Replacements in an antibody Fv against a Mesorhizobium HicA toxin

The target was a HicA family toxin of a type II toxin-antitoxin system, from an unclassified Mesorhizobium.

Target sequence: MKAAHRQTLDKIFANPVSASIKWRDVETLLVALGARVSEGRGSRVRFTLNGITLRVHRPHPSPDTKAYVVREIRTFLIDSGVEL

Starting Fv: VH: QVQLTESGPGLVAPSQSLSITCTVSGFSLASSVIHWVRQPPGKGLEWLVVIIANYPPEYNSALKSRLSISKDNSKSQVFLKMNSLQTDDTAMYYCAREGIIIYWGQGTTLTVSS VL: DIELTQSPATLSVTPGDSVSLSCRASQSIDERLHWYQQKSHESPRLLIKYASQRLSGIPSRFSGSGSGTDFTLSINSVETEDFGMYFCQQAFGVAWTFGGGTKLEIK

In silico complex, binder last:
């Protein structure tokens, strides 16, 4: 795993839940882990990995990932069975 | 092949502490997600805690003050501690590995009795 | 906290009957609901992930449906080995919650 992706993963799982993780870094991590990306209506985006789907809105106008989305990403990563 | 095996003291007096070990094989503990779940006799399943790779664990909020989880990656062991045991802590205790497939251990029985 | 309510508590049926088991969540959990079977003196066995995704090796007579708050496990033509306990589990967060279970027993 690249150092930048490890840093992003560590931020995702840090306590307390961060609200300052850049969405671009999250999306880059998920793609690097092998998630397929599908676009929905408006800001909606879908990630699929190992049969598991994450459905979220890209943040606007802030580039920061909201805390509740970080929690959803944690669950997605765990359920998809990737090595952390 | 993935295996999880729980081991513990079997019988413990009230007010004492419990320490249960989950020994794993067939996968890397360091990158894995391990849960503890208990089941009182004749009752349903109660989730206790998850340890997520080397990240901070998350506990059942009702039991958090009495629970702690740790692990030794080099020994492939996960440890559950529970303090201030009461008779209603009597249960089968399971560890489970979450992933694409969820693997469960066979469980170990704890009886809390004077 | 997410609560799961299973009904009925007990289903008494004859082999060959078709049955539906209900699990209701206290809030929407999308499709993040798993179903387990547990036979006497055994560990839970995962049958269905994510409401409807049957695991490899699970007989096709088992199927799951639902999303949001209402979920159903269906067993088409119950066989004698199907008797036991059935639990639902929510996977909406990293913490697990289990329903109280439905006992499937021979009539």
């Amino acid at each position: 795993m690249k150092a930048a992706h490890r840093q992003t993963l560590d931020k995702i799982f840090a306590n307390p839940v961060s609200a300052s993780i850049k969405w671009r870094d999250v999306e880059t991590l998920l793609v690097a882990l092998g998630a397929r990306v599908s676009e929905g209506r408006g800001s909606r985006v879908r990630f699929t990995l190992n049969g598991i789907t994450l459905r979220v809105h890209r943040p606007h106008p802030s580039p920061d990932t909201k805390a509740y989305v970080v929690r959803e990403i944690r669950t997605f990563l765990i359920d998809s069975g990737v090595e952390l | 092949q993935v295996q999880l095996t729980e081991s513990g003291p079997g019988l413990v007096a009230p007010s004492q502490s419990l320490s249960i070990t989950c020994t794993v094989s067939g996968f890397s503990l360091a990158s894995s997600v391990i849960h503890w779940v208990r089941q009182p006799p004749g009752k349903g399943l109660e989730w206790l805690v998850v340890i997520i790779a080397n990240y901070p664990p998350e506990y059942n909020s009702a039991l958090k003050s009495r629970l702690s989880i740790s692990k030794d990656n080099s020994k492939s062991q996960v440890f559950l501690k529970m303090n201030s045991l009461q008779t209603d802590d009597t249960a089968m205790y399971y560890c489970a590995r979450e992933g694409i497939i969820i693997y469960w251990g066979q469980g170990t029985t704890l009886t809390v009795s004077s | 906290d997410i609560e799961l309510t299973q009904s009925p508590a007990t289903l008494s049926v004859t082999p060959g009957d078709s049955v539906s088991l209900s699990c209701r969540a206290s809030q929407s959990i999308d499709e993040r609901l798993h179903w387990y079977q547990q036979k006497s003196h055994e560990s839970p066995r995962l049958l269905i992930k994510y409401a409807s995704q049957r695991l490899s090796g699970i007989p096709s007579r088992f199927s799951g449906s639902g999303s949001g708050t209402d979920f159903t496990l269906s067993i088409n033509s119950v066989e004698t080995e199907d008797f036991g306990m059935y639990f639902c589990q929510q996977a909406f967060g990293v913490a697990w919650t289990f329903g109280g279970g439905t006992k499937l027993e021979i009539k």

The site spanned an early helix (R6, L9, D10, F13), a later helix (R74, I78, D79), strand residues I52 and R55, and loop residues N50, E83 and L84. Numbering is sequential along each chain; binder residues are marked VH or VL, and unmarked residues are the target's. All structures and binding effects here were computed, not measured. The baseline was the best design so far, initially the starting Fv.

1. Entry for VH Y55A with VH I100S. Predicted verdict: a greatly impaired binder. VH Y55, in CDR-H2, had hydrogen-bonded to R6 and D10 and rested against L9, D10 and F13, while VH I100, in CDR-H3, had leaned on N50. The variant could not be placed reliably. Both replacements removed bulk, and their effects could not be separated.

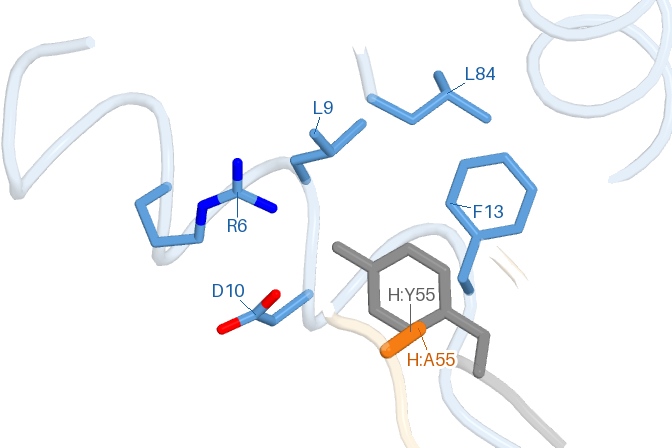
VH Y55A near target R6, L9, D10 and F13, with the old side chain gray, the new one orange and target residues blue. Throughout, dashed lines are the polar contacts of just the one model drawn; the text goes by what most predictions agree on, which may be fewer bonds.

2. Predicted binding after VH Y55E and VL A91H was sharply reduced. No dependable binding mode emerged. Glutamate would bring negative charge toward D10 and offer F13 no ring, while histidine might crowd the spot where VL A91, in CDR-L3, had grazed T75 and D79.

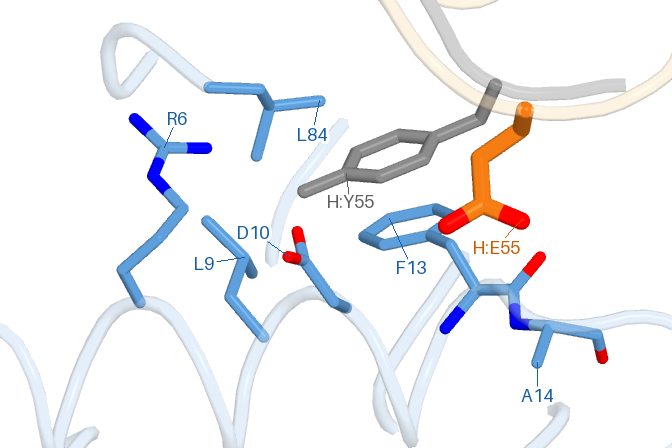
VH Y55E overlaid on the baseline pose, near target R6, D10 and F13.

3. With VH P56S and VH I100L, modelled binding improved. VH P56 had brushed F13 and N15; serine brushed only N15. Leucine kept the isoleucine's contact with N50 and also reached S80. Branching farther from the backbone may have suited this end of the helix, although neither replacement was tested alone. This design became the baseline.

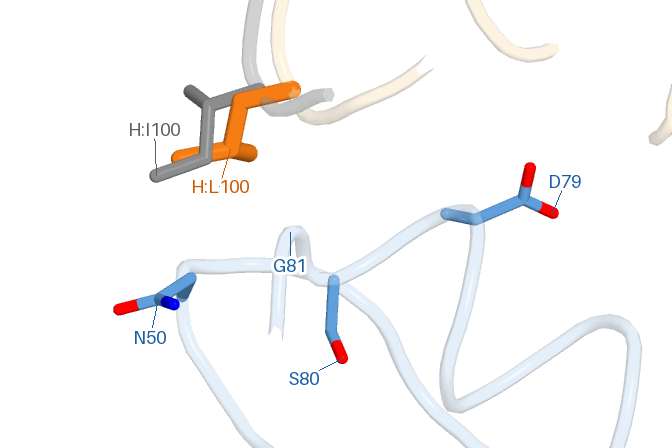
VH I100L near target N50, D79, S80 and G81.

4. Mutant VH I52Y had greatly diminished predicted binding. The CDR-H2 isoleucine had nestled against F13 and I78, linking nonpolar faces of both helices. With tyrosine the complex was uncertain, probably because the long, rigid side chain did not fit there.

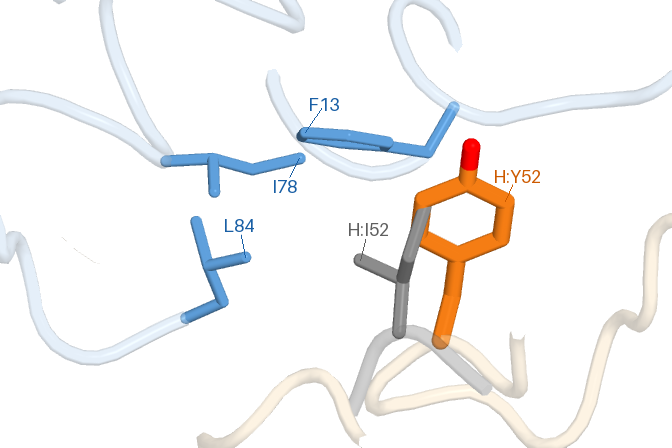
VH I52Y overlaid on the baseline pose, near target F13, I78 and L84.

5. Modelling VL R32K with VL G93D suggested better binding. In CDR-L1, the arginine's salt bridge to D79 gave way to a faint lysine contact with E72. In CDR-L3, aspartate skimmed T75 as glycine had. VH S31 also lost its backbone hydrogen bond to L84. These contacts did not explain the gain, but both replacements entered the baseline.

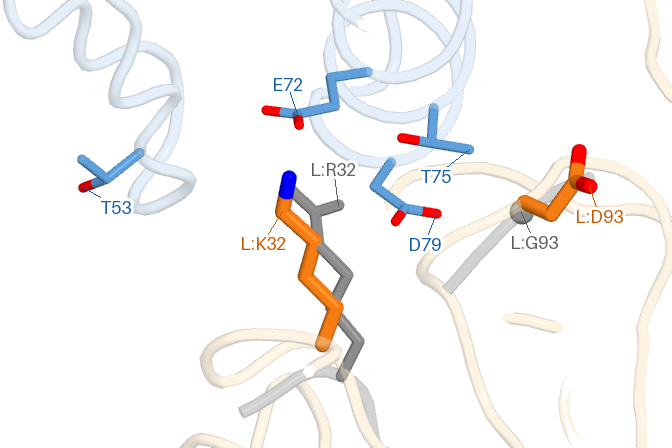
VL R32K and VL G93D near target T53, E72, T75 and D79.

6. Entry for VH P57V with VL K32M. Predicted verdict: a severely impaired binder. Valine lost the proline's marginal contact with N15, and the Fv sat differently, with methionine against Y68 and R71 instead of near E72. Losing either the proline's rigidity or the lysine's charge could have unsettled the original arrangement.

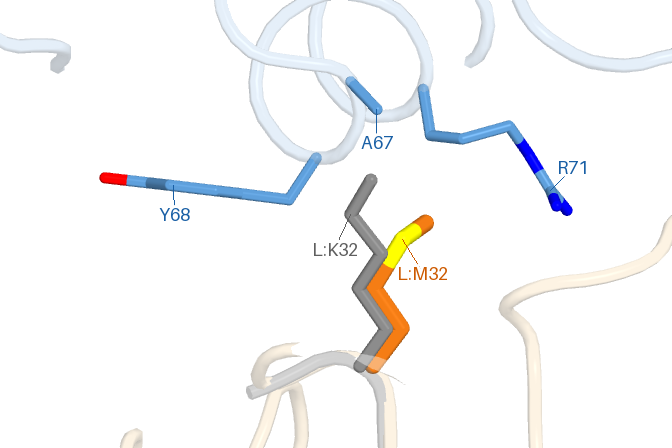
VL K32M near target A67, Y68 and R71, with the baseline binder overlaid on the variant's pose.

7. Computed binding after VH G99D and VL D93T was reduced. VH G99, in CDR-H3, had lightly touched I78 and D79; aspartate instead grazed D79 and G81, an unpromising place for another acid. Threonine stayed at the edge of T75. New contacts from VL F92 to T75 and VL V94 to I78 did not compensate, and the loss could not be assigned to one replacement.

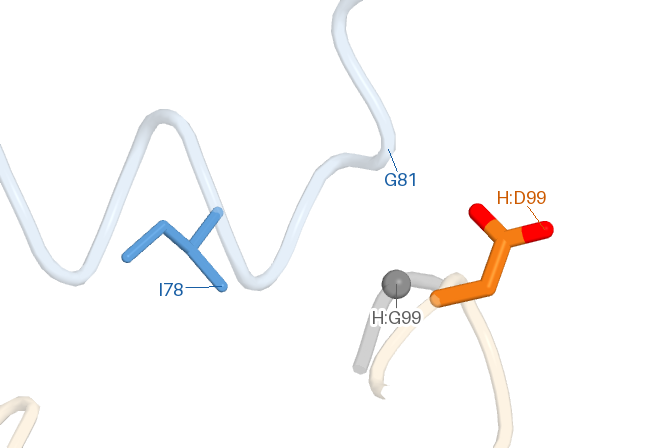
VH G99D near target I78 and G81.

8. For VH Y55N alone, predicted binding worsened greatly. The hydrogen bonds to R6 and D10 and the contact with F13 gave way to an unresolved complex. Asparagine can form hydrogen bonds, so polarity alone seemed insufficient without tyrosine's reach and aromatic surface.

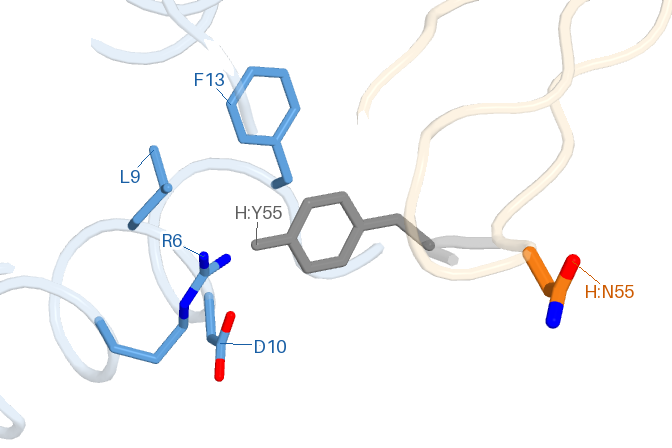
VH Y55N overlaid on the baseline pose, near target R6, D10 and F13.

9. Mutant VH S31K had roughly preserved binding in the prediction. This CDR-H1 position still lay against E83 and L84, and a salt bridge to E83 replaced the serine's hydrogen bond. An ion pair at the target's tail may gain little over the hydration it displaces. The baseline kept serine.

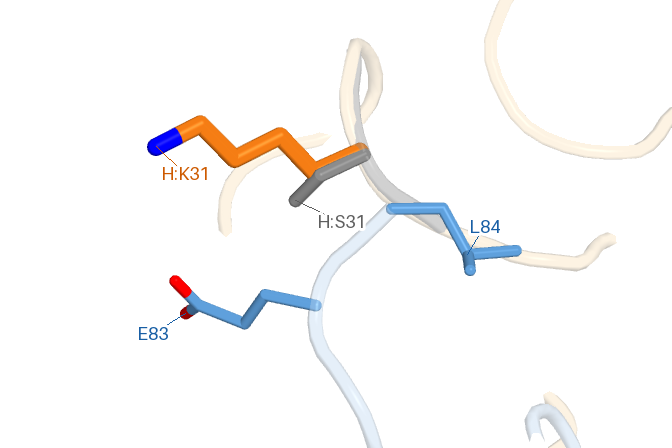
VH S31K near target E83 and L84.

10. Modelling VL A91S suggested poorer binding. Serine, like alanine, made only glancing contact with T75 and D79, and VL F92 gained a backbone hydrogen bond to T75. The contacts left the loss unexplained, though a hydroxyl with no good partner could have been costly.

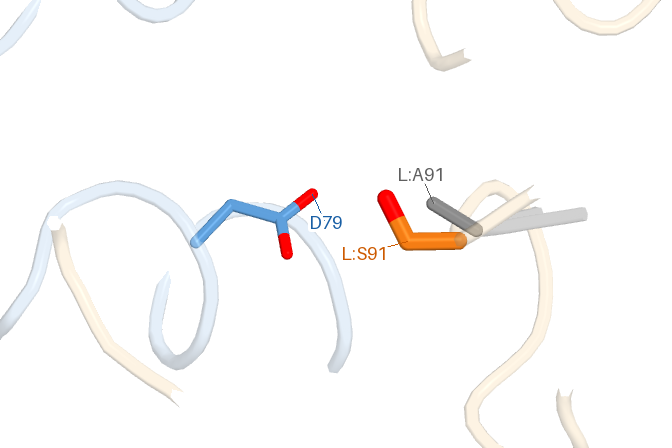
VL A91S near target D79.

11. Entry for VH S31W. Predicted verdict: a much weaker binder. Serine had met E83 and L84, whereas tryptophan lay against L9, F13 and L84 with the Fv in another orientation. Since slender lysine had been tolerated, the broad indole ring was the likely difficulty.

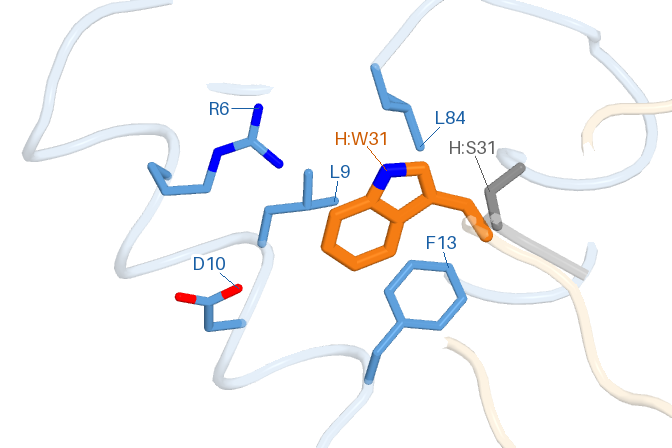
VH S31W near target L9, F13 and L84, with the baseline binder overlaid on the variant's pose.

12. Expected binding after VH Y55R and VL K32Y fell steeply. No trustworthy pose was found. Arginine could in principle pair with D10, but it would also approach positive R6 and lacked the ring that had met F13. The new VL tyrosine, where lysine had skimmed E72, may also have contributed.

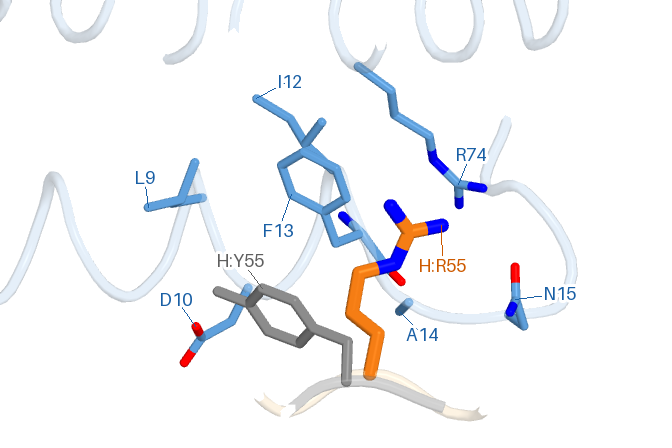
VH Y55R overlaid on the baseline pose, near target D10, F13 and R74.

13. With VH G99A, modelled binding worsened. Alanine kept a slight contact with D79 but not I78, and VH S31 no longer rested against E83. New interactions elsewhere, including a salt bridge from VH E58 to R71, did not rescue it. Together with design 7, this suggested that the loop needed glycine's small size or backbone freedom.

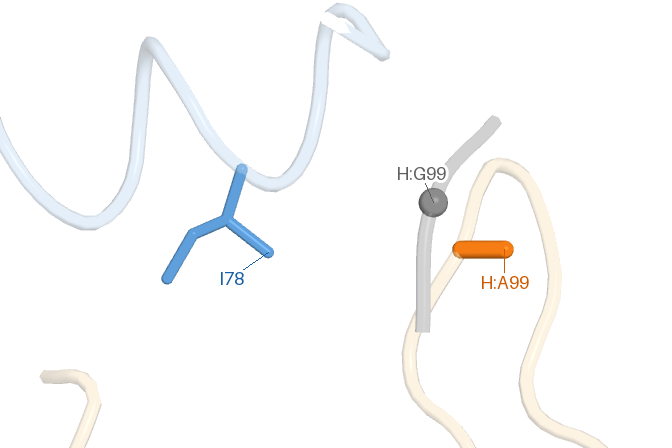
VH G99A near target I78.

14. Mutant VH S31T with VH S32A left predicted binding about the same. Threonine stayed against E83 and L84 without the serine's hydrogen bond to E83, so that bond appeared dispensable. Neither residue at VH 32 engaged the target consistently. The baseline stood.

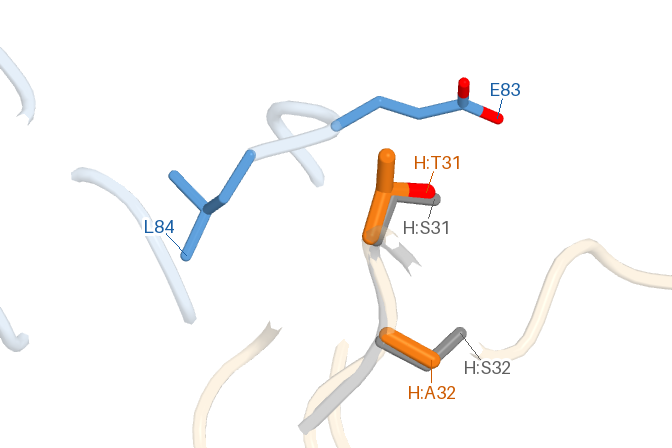
VH S31T and VH S32A near target E83 and L84.

15. Modelling VL K49M with VL A91Y suggested weaker binding. The framework lysine had hydrogen-bonded to the backbone of D79, which methionine's side chain could not do. The new tyrosine pressed against D79 where alanine had only grazed it, while VL Y50 lost its hold on I52 and D79. These losses plausibly outweighed new salt bridges to R71, though either replacement could have been responsible.

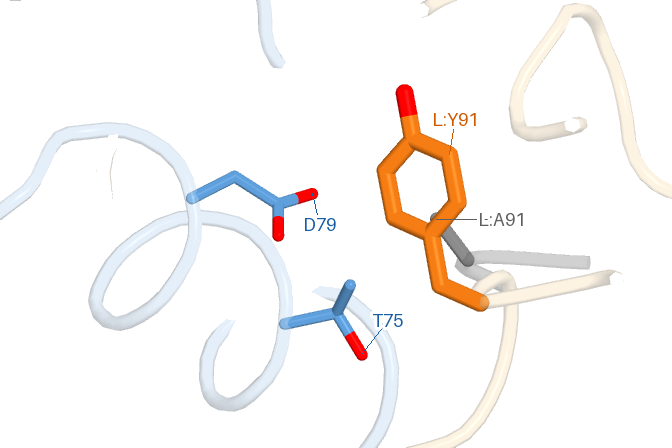
VL A91Y near target T75 and D79.

16. Entry for VH Y55D with VH S56N. Predicted verdict: a heavily impaired binder. The Fv could not be positioned with any certainty. Short, acidic aspartate was a poor substitute for tyrosine beside D10 and F13. VH S56 had only brushed N15, so the missing tyrosine was the likelier cause.

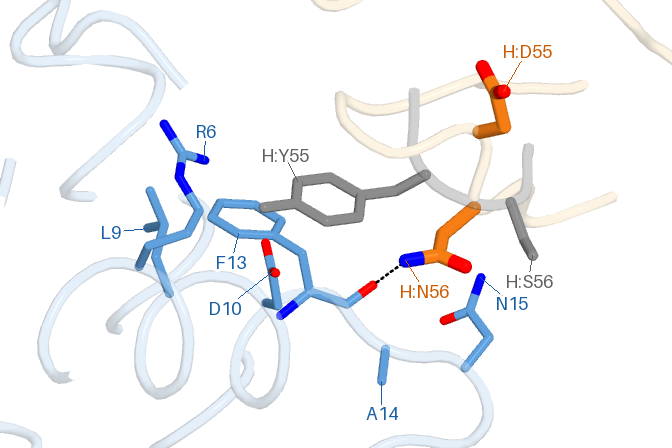
VH Y55D and VH S56N overlaid on the baseline pose, near target D10, F13 and N15.

17. Predicted binding after VH E98R was improved. The CDR-H3 glutamate had lain against I78 with its charge close to D79. Arginine kept the I78 contact and formed a salt bridge with D79, so turning repulsion into attraction probably drove the gain. VL Y50 let go of D79, while VL D30 paired with R55, VH E58 paired with R71, and VH L100 reached G81. This design became the baseline.

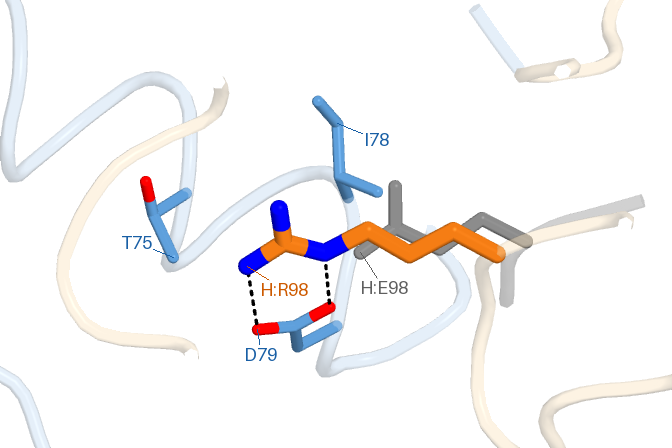
VH E98R near target T75, I78 and D79.

Design 17 was the best overall, carrying VH P56S, VH E98R, VH I100L, VL R32K and VL G93D. It was predicted to bind far better than the starting Fv, with a confidently modelled interface.

Final Fv: VH: QVQLTESGPGLVAPSQSLSITCTVSGFSLASSVIHWVRQPPGKGLEWLVVIIANYSPEYNSALKSRLSISKDNSKSQVFLKMNSLQTDDTAMYYCARRGLIIYWGQGTTLTVSS VL: DIELTQSPATLSVTPGDSVSLSCRASQSIDEKLHWYQQKSHESPRLLIKYASQRLSGIPSRFSGSGSGTDFTLSINSVETEDFGMYFCQQAFDVAWTFGGGTKLEIK

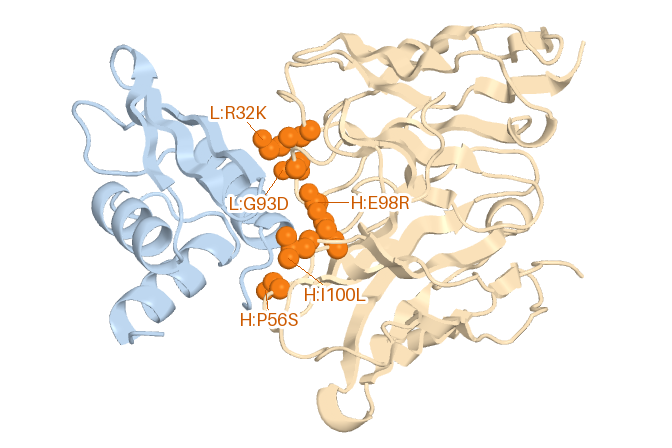
The whole final complex, with the target pale blue, the binder pale orange and side chains that differ from the start as orange spheres.

The predictions favored a nonpolar core against F13 and I78, supplied by VH I52 and VH V33, with tyrosine at VH 55 covering F13 and hydrogen-bonding to R6 and D10. They favored arginine at VH 98 facing D79. In the final model, acids met the target's arginines: VL D30 and VL E31 at R55, and VH E58 and VL D93 at R71. VH L100 covered S80 and G81, and the backbone of VL F92 and VL V94 hydrogen-bonded to T75, though the separate worth of these contacts was not established.

The predictions also favored keeping glycine at VH 99 and alanine at VL 91, while VH 31 tolerated serine, threonine or lysine. They argued against replacing VH Y55, putting a large aromatic at VH 31 or VH 52, and placing CDR-H3 acids beside D79.